Side-chain substitutions in an antibody Fv against a bacterial GST N-terminal domain-containing protein

The target was a bacterial GST N-terminal domain-containing protein, with this sequence: MKLELFYYDACPFCQLVLGVIDELNIAVDYCNIQESMEHLNRLTSDTGRRTVPCLYIDNKPMFESSDIVDWLKENQSKLQKKA

The starting binder was this antibody Fv: VH: EVQLQQSGPDLVKPGASVKISCKTSGYISTYDDMHWVKQSHGKSLEWIGGIDTILNTTSYNQKFKDKATMTVDKSSSTGYMELRSLTSEDSAVYYCTREIWKDGDDDQRRYWGQGTLVTVSS VL: DIQMTQTTSSLSASLGDRVTITCSASQGVFDFLNWYQQKPDGTVKLLIYYMDELASGVPSRFSGSGSGTDYSLTISNLEPEDIATYYCQQYHGYLWTFGGGTKLEIK

Folding the sequences together gives this model.
Amino acid sequence: MKLELFYYDACPFCQLVLGVIDELNIAVDYCNIQESMEHLNRLTSDTGRRTVPCLYIDNKPMFESSDIVDWLKENQSKLQKKA
Amino acid sequence: EVQLQQSGPDLVKPGASVKISCKTSGYISTYDDMHWVKQSHGKSLEWIGGIDTILNTTSYNQKFKDKATMTVDKSSSTGYMELRSLTSEDSAVYYCTREIWKDGDDDQRRYWGQGTLVTVSS
Amino acid sequence: DIQMTQTTSSLSASLGDRVTITCSASQGVFDFLNWYQQKPDGTVKLLIYYMDELASGVPSRFSGSGSGTDYSLTISNLEPEDIATYYCQQYHGYLWTFGGGTKLEIK
Repeated sequence: MKLELFYYDACPFCQLVLGVIDELNIAVDYCNIQESMEHLNRLTSDTGRRTVPCLYIDNKPMFESSDIVDWLKENQSKLQKKA
Repeated sequence: EVQLQQSGPDLVKPGASVKISCKTSGYISTYDDMHWVKQSHGKSLEWIGGIDTILNTTSYNQKFKDKATMTVDKSSSTGYMELRSLTSEDSAVYYCTREIWKDGDDDQRRYWGQGTLVTVSS
Repeated sequence: DIQMTQTTSSLSASLGDRVTITCSASQGVFDFLNWYQQKPDGTVKLLIYYMDELASGVPSRFSGSGSGTDYSLTISNLEPEDIATYYCQQYHGYLWTFGGGTKLEIK
């Protein structure tokens, strides 16, 4: 599974998701929309919104920090871990 | 209806401290912050700092790091900002401002208090 | 720190006019930019967030535009209630910066 998290650092709901990713040691590509216009443009082009956090799961966006956290916890055994 | 009610105006002596309150009523959100803004008479808005109330993270404008202390009491939905070692340069209107929205909602709701006038006697 | 500059401090216009207020950032802010209105009585409200998103309850005659470092607020069909000072504000990262403000007066 390819996981990409769209976020920015000052976003508190993003930090909740980032904390879970770190706790579970899940391998995720980090797409900071305040550091890359390419990532910002992709999020807006795909979804019509600038809403974060947004987790792309095999290129399919999932919104809502609570849903993202639940999905990560439910699926952690299937997900690639960091080194 | 969301309202931010700030404490009333203060006339204070140089060297003293003042603590301004900002109480939120009329709405409960899944996200909120609280930021404080200074405006000296006839001048622009100047950011002092902010608190994220979910992660309890604070950020200060470096200019105010040694002047202001911000706190939040979640149980009373009230934020506070204390200004210490007051001088005439601290005479200003101080605003609180708070963003309220649901997780994943891109409709931004930002509210401002009515302002609190602080006058430091010269 | 990211500096926000509003080079026009005061602007005069007639009722019904189209008015554009500009704001420049010292570096890119990735469209993380708000516009606020401050009425003469001191009341402050959000007009535009995320560069071009209209805040709830704000008349559609207000609009935002721009990219990179250069941003604008446009008021079409100027009305008497639009007498105010307008501020841009960036929120790129953890720190906020306001522009110096543009006071709008009606002839």

Binder residues carry H: or L: for the heavy or light chain, and target residues have no prefix. Numbering runs sequentially along each chain. All structures and binding effects were computed, and none was measured.

In the starting model, the heavy chain covered a largely hydrophobic helical patch. H:Tyr31 lay against Phe13, H:Asp52 against Pro12 and H:Leu55 against Gln15, while H:Ile54 spanned Pro12, Phe13 and Leu16. The light chain mostly met loops. L:Phe30 and L:Phe32 flanked Gln34, which also made backbone-mediated hydrogen bonds with L:Tyr91, L:His92 and L:Gly93. L:Tyr94 rested on Asp9 and Ala10, and L:Tyr50, L:Asp52 and L:Glu53 gathered around Arg50. Each step made one substitution in the current lead, the best design up to that point.

In the computational screen, L:Y94N was predicted to weaken binding greatly. This CDR-L3 tyrosine had covered Asp9 and Ala10 and hydrogen-bonded to the Asp9 backbone. With asparagine, the Fv could not be placed reliably on the target. Asparagine can form hydrogen bonds too, but it probably lacked the reach and surface of the ring. The starting design remained the current lead.

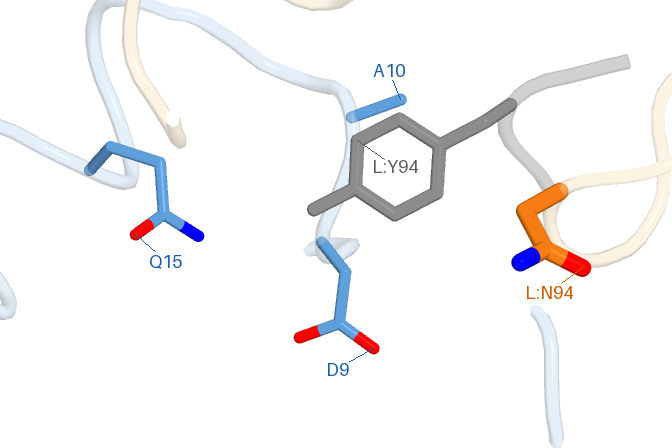
L:Y94N near Asp9, Ala10 and Gln15, with the old side chain in gray, the new one in orange and target residues in blue. In every panel, a dashed line is a polar contact in that particular model; a bond that most other predictions lack is treated as absent in the text.

All told, the H:E99Q variant was predicted to bind more strongly, and it became the current lead. Neither side chain at this CDR-H3 position touched the target consistently. Further along the loop, however, H:Trp101 gained packing against Pro12, and H:Gly104 gained a backbone hydrogen bond to Arg49. Removing the charge while keeping the shape may have let the loop settle differently.

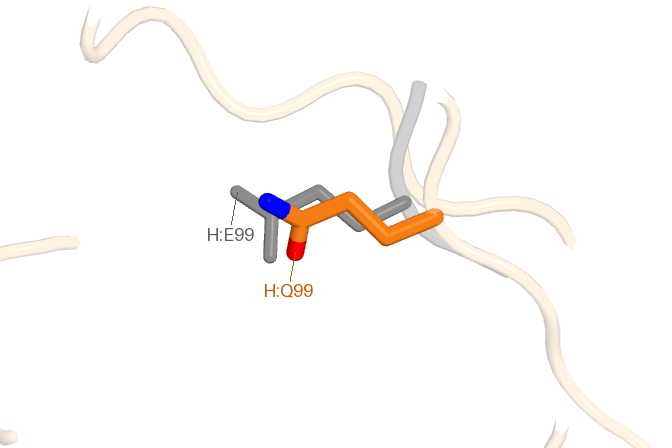
H:E99Q, with no target residue close enough to be drawn.

With L:F30L, the binder was expected to hold the target far less strongly, and the substitution was dropped. The CDR-L1 phenylalanine had lain along Gln34, Glu35, Ser36 and Met37, whereas the leucine variant had no well-defined binding mode. Leucine is also hydrophobic, so this stretch seemed to need something more, perhaps a broad, flat face.

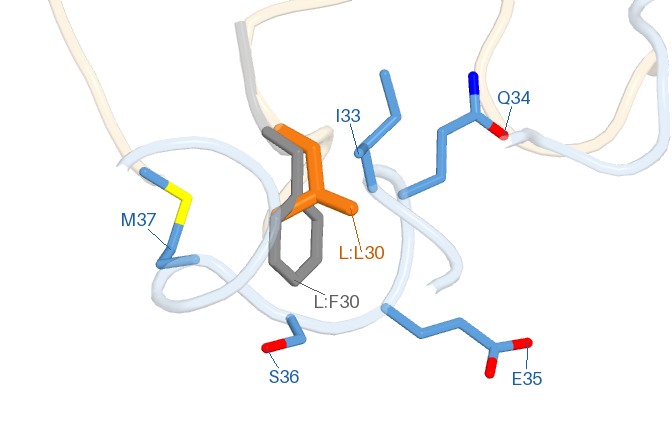
L:F30L laid onto the earlier design's pose, beside Ile33, Gln34, Glu35, Ser36 and Met37.

The screen predicted that H:W101F would leave binding about unchanged, so the current lead kept its tryptophan. The indole had touched Pro12 and Phe13, while the smaller ring reached only Phe13. H:Asp103 also lost its packing against Glu64 and Ser65 and its hydrogen bond to the Ser65 backbone. The contacts did not explain why these losses cost so little.

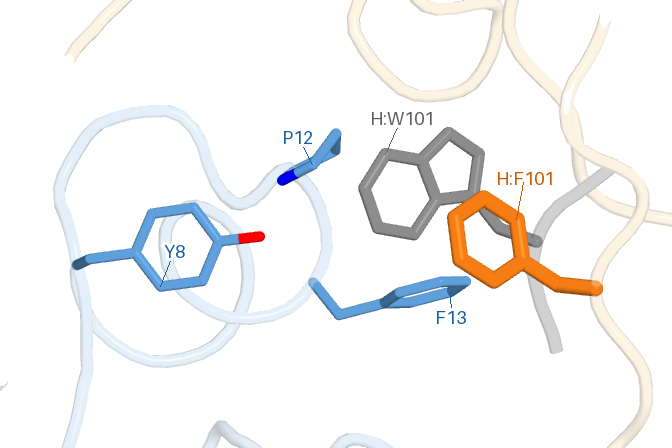
H:W101F with Tyr8, Pro12 and Phe13.

On balance, the L:E53D variant bound about as well in the model and was not carried forward. Aspartate is a methylene shorter than glutamate, yet it preserved the salt bridge from CDR-L2 to Arg50. H:Asp106 also came against that arginine, without evident benefit. The length of this acidic side chain appeared to matter little.

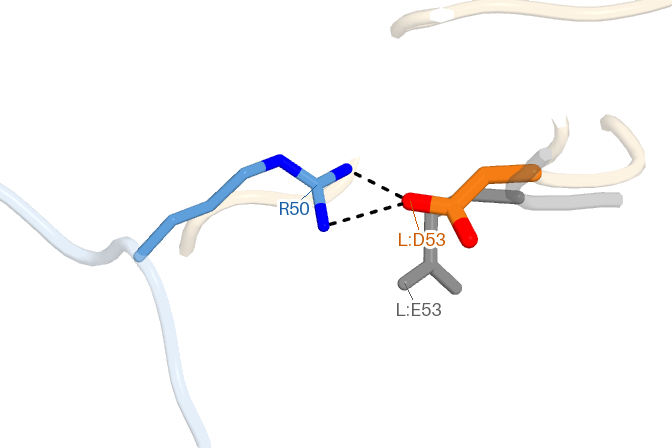
L:E53D beside Arg50.

Once given H:I54L, the binder was expected to bind more strongly, and this variant became the current lead. Leucine at this CDR-H2 position touched Pro12, Phe13 and Leu16, just as isoleucine had, and H:Tyr31 gained contact with Pro12. Moving the branch one carbon away from the backbone plausibly gave a better fit to the hydrophobic face of the helix.

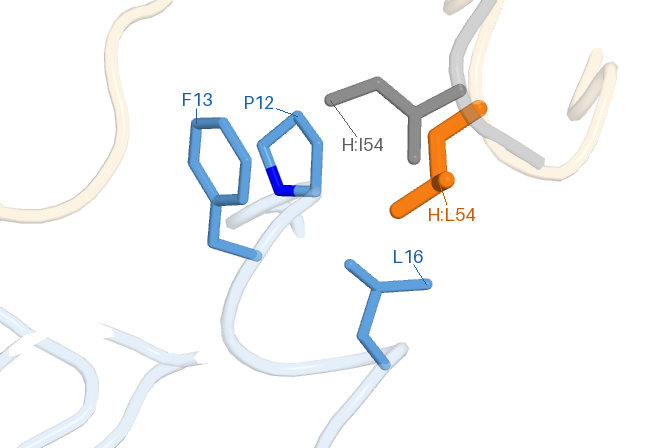
H:I54L with Pro12, Phe13 and Leu16.

In the next step, L:F32L was predicted to weaken binding sharply and was discarded. The phenylalanine had contacted Tyr8, Ile33 and Gln34, bridging separate loops of the target. No dependable placement emerged for the leucine variant. A smaller aliphatic group probably could not fill that space or replace the aromatic contact with Tyr8.

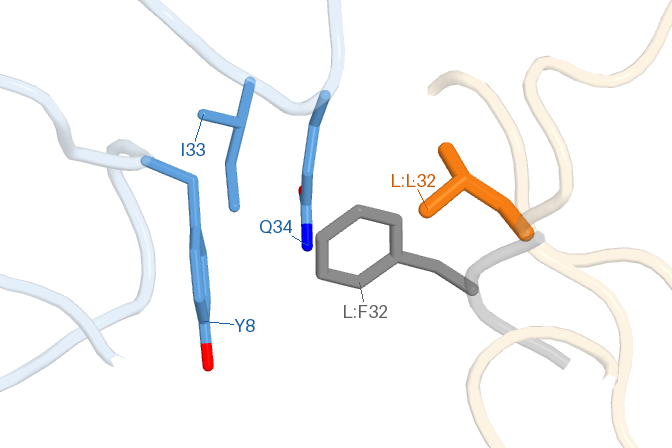
L:F32L among Tyr8, Ile33 and Gln34.

Overall, the L:F30I variant was computed to bind far more weakly, and the phenylalanine stayed. Where the ring had covered Gln34 through Met37, isoleucine left the arrangement of the complex uncertain, as leucine had. The shared result of two differently branched side chains suggested that the size or flatness of the ring was what counted.

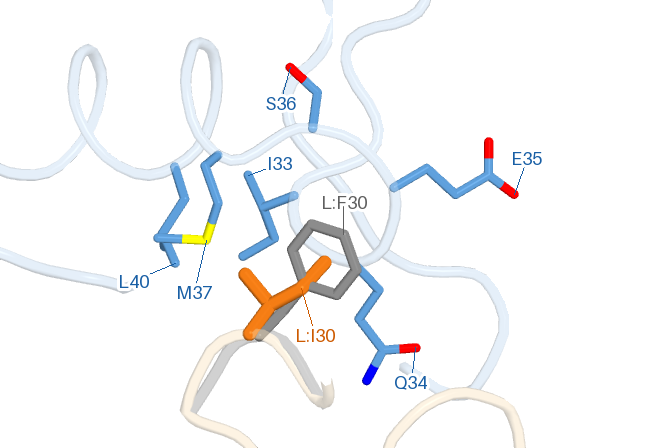
L:F30I laid onto the earlier design's pose, with Ile33 through Met37 and Leu40.

Carrying H:T30V, the binder was expected to bind about as strongly as before, and the current lead stood. The substitution exchanged a hydroxyl for a methyl in CDR-H1. Neither residue made lasting contact with the target, which probably accounted for the indifference.

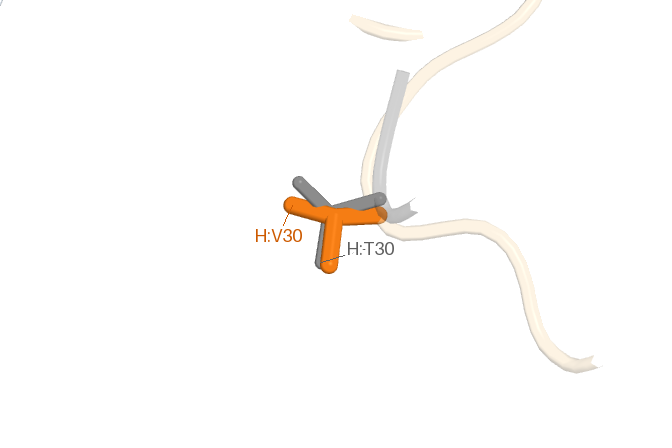
H:T30V, with no target residue within drawing distance.

In the screen, L:G93H was predicted to weaken binding severely and was not kept. Glycine had made a backbone hydrogen bond to Gln34, whereas histidine only grazed Gln34 and Glu35. Elsewhere, L:Glu53 gained packing against Arg50, and H:Tyr31 lost Pro12. CDR-L3 may have needed the small size or conformational freedom of glycine to present its backbone to the target.

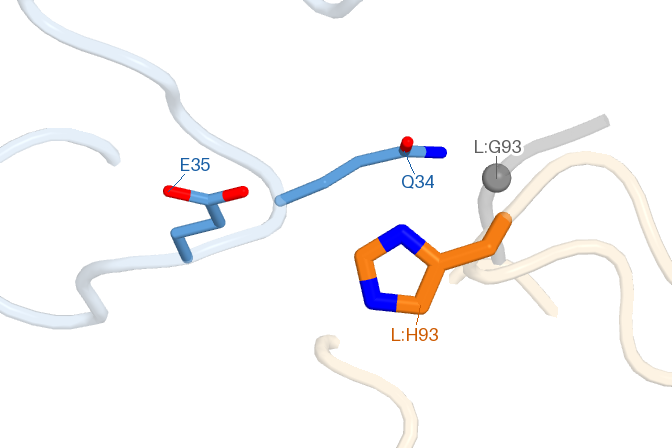
L:G93H beside Gln34 and Glu35.

All told, the L:Y94S variant was predicted to bind much more weakly, and it too was set aside. As with asparagine, there was no trustworthy model of the complex to compare with the tyrosine's hold on Asp9 and Ala10. A hydroxyl alone was apparently insufficient without the ring that carried it outward and supplied packing.

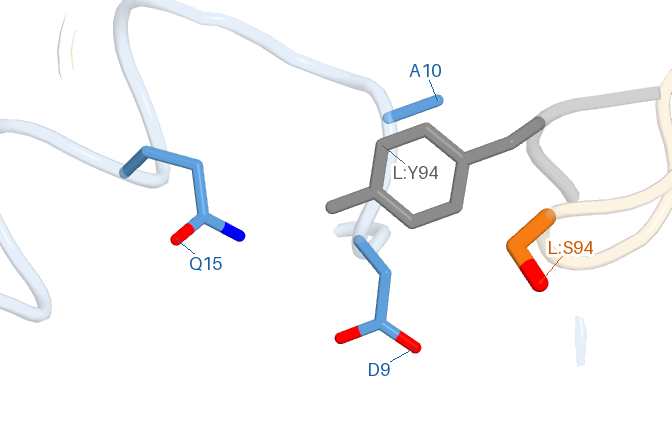
L:Y94S with Asp9, Ala10 and Gln15.

With L:Y50N, the binder was expected to hold the target more strongly, and this became the current lead. Asparagine retained both the backbone hydrogen bond to Arg50 and the packing against it, so the ring seemed dispensable here. Meanwhile, the L:Glu53 salt bridge to Arg50 and the H:Asp103 hydrogen bond to Ser66 disappeared. These contacts offered no clear reason for the gain.

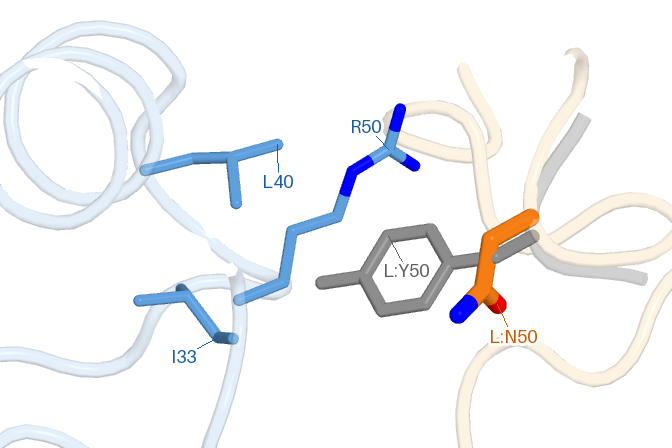
L:Y50N with Ile33, Leu40 and Arg50.

Screened again on this newer background, H:W101F was predicted to weaken binding and was dropped. The tryptophan now only brushed Phe13, and phenylalanine actually packed against it more fully, so the direct contacts did not account for the loss. The same substitution had been neutral before H:I54L and L:Y50N were adopted, suggesting that its effect depended on the rest of the interface.

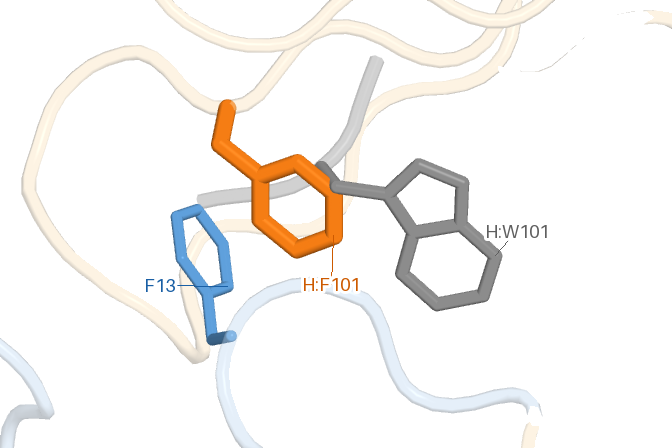
H:W101F beside Phe13.

Taken as a whole, the H:D52M variant bound more weakly in the model, leaving the current lead in place. Methionine kept the aspartate's contact with Pro12 and added Ala10, while H:Trp101 gained Tyr8, Cys11 and Pro12. However, H:Leu54 came away from Phe13, and H:Leu55 from Pro12. The new packing may have come at the expense of a better seating of CDR-H2 on the helix.

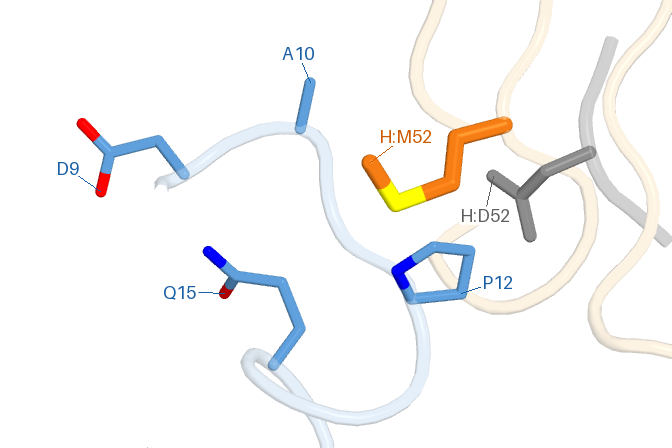
H:D52M with Asp9, Ala10, Pro12 and Gln15.

Given H:K102F, the binder was expected to bind less strongly, and the lysine was retained. It had made only glancing contact with Phe13, and phenylalanine found no stable partner. Neighbouring H:Asp103 lost its packing against Phe13 and Glu64. That loss may have outweighed both relief from the like charge of Glu64 and the new contacts of H:Trp101 with Phe13, L:Phe30 with Leu40 and L:Asp31 with Arg50.

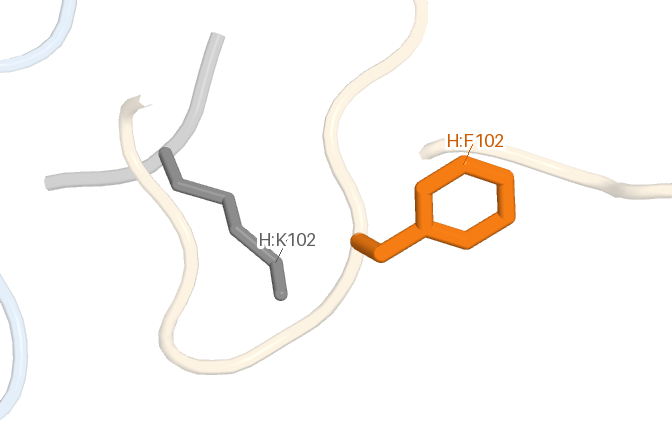
H:K102F, with the old binder laid onto the new pose and no target residue near enough to draw.

On returning to the screen, H:T30V was again predicted to leave binding essentially unchanged and was not adopted. Threonine and valine both still lacked a steady partner on the target, consistent with a position outside the working interface.

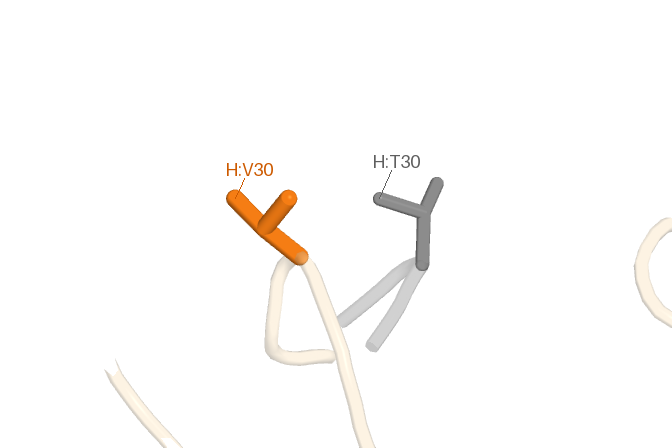
H:T30V, with no target residue close enough to appear.

Overall, the H:D52I variant was computed to bind more weakly, so the aspartate stayed. Like methionine, isoleucine touched Ala10 as well as Pro12, and H:Trp101 gained contacts, here with Cys11, Pro12 and Phe13. Once more, H:Leu54 lost Phe13 and H:Leu55 lost Pro12. The repeated pattern supported the idea that a bulkier hydrophobic residue here unseated the nearby leucines.

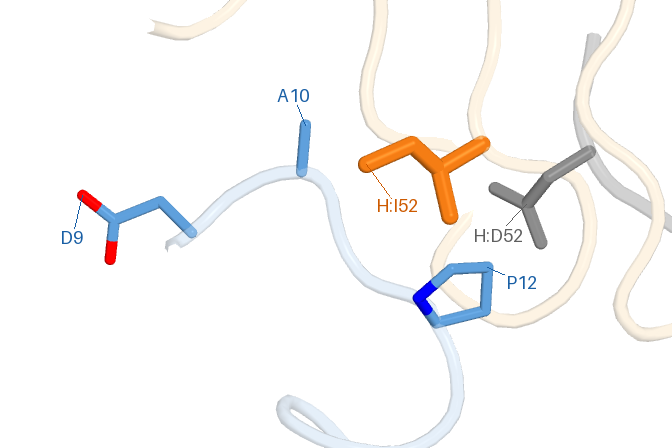
H:D52I with Asp9, Ala10 and Pro12.

With H:D103S, the binder was expected to hold the target less strongly, and the substitution was not kept. The aspartate had packed against Phe13, Glu64 and Ser65, and had hydrogen-bonded to the Ser65 side chain and the backbone of Ser65 and Ser66. Serine made no persistent contact. H:Trp101 and H:Asp105 gained packing against Phe13, and H:Asp105 made a backbone hydrogen bond to Glu64, but these apparently did not compensate. A carboxylate suits the exposed backbone amides at the start of a helix, which may explain why aspartate was favored even beside Glu64.

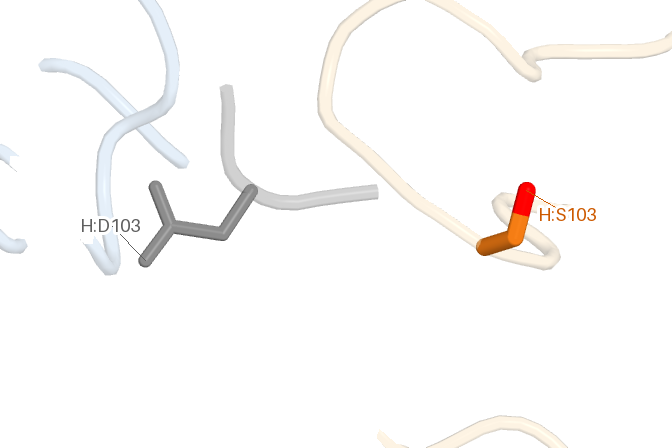
H:D103S, with the old binder laid onto the new pose and no target residue within drawing distance.

The best design overall carried H:E99Q, H:I54L and L:Y50N, with this sequence: VH: EVQLQQSGPDLVKPGASVKISCKTSGYISTYDDMHWVKQSHGKSLEWIGGIDTLLNTTSYNQKFKDKATMTVDKSSSTGYMELRSLTSEDSAVYYCTRQIWKDGDDDQRRYWGQGTLVTVSS VL: DIQMTQTTSSLSASLGDRVTITCSASQGVFDFLNWYQQKPDGTVKLLIYNMDELASGVPSRFSGSGSGTDYSLTISNLEPEDIATYYCQQYHGYLWTFGGGTKLEIK

It was predicted to bind far more strongly than the starting Fv, and its interface was modelled with confidence.

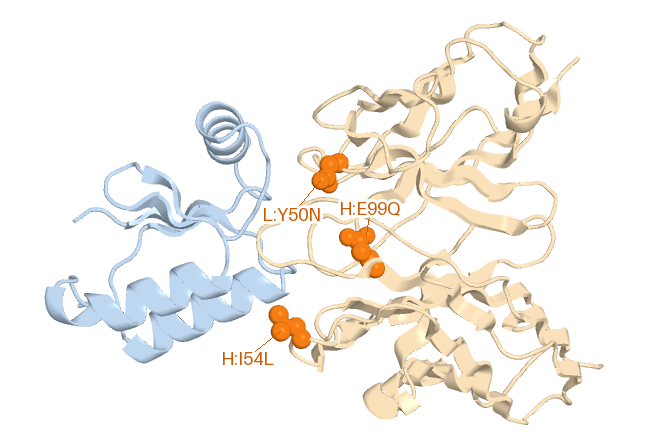
The whole final complex, with the target in pale blue, the binder in pale orange and the side chains changed by H:E99Q, H:I54L and L:Y50N as orange spheres.

For this target, the predictions most clearly favored light-chain aromatic rings against the loops: L:Phe30 along Gln34 to Met37, L:Phe32 against Tyr8, Ile33 and Gln34, and L:Tyr94 over Asp9 and Ala10. They also favored L:Gly93 within the hydrogen-bond network around Gln34. Beside Arg50, the smaller, polar L:Asn50 was preferred to tyrosine, and the L:Glu53 salt bridge appeared dispensable. On the heavy chain, they favored hydrophobic H:Leu54 on Pro12, Phe13 and Leu16, accompanied by H:Tyr31, H:Leu55 and the compact H:Asp52. In CDR-H3, the preferences were neutral H:Gln99, the H:Asp103 carboxylate against Ser65 and Ser66, and, in the final background, H:Trp101 and H:Lys102 over phenylalanine.

The substitutions to avoid most, by these predictions, were aliphatic replacements for the CDR-L1 phenylalanines, small polar replacements for L:Tyr94 and a bulky residue in place of L:Gly93. Shortening H:Asp103 to serine carried a lesser predicted cost, as did larger hydrophobic residues at H:Asp52, which added contacts of their own while the CDR-H2 leucines lost part of their hold on the helix.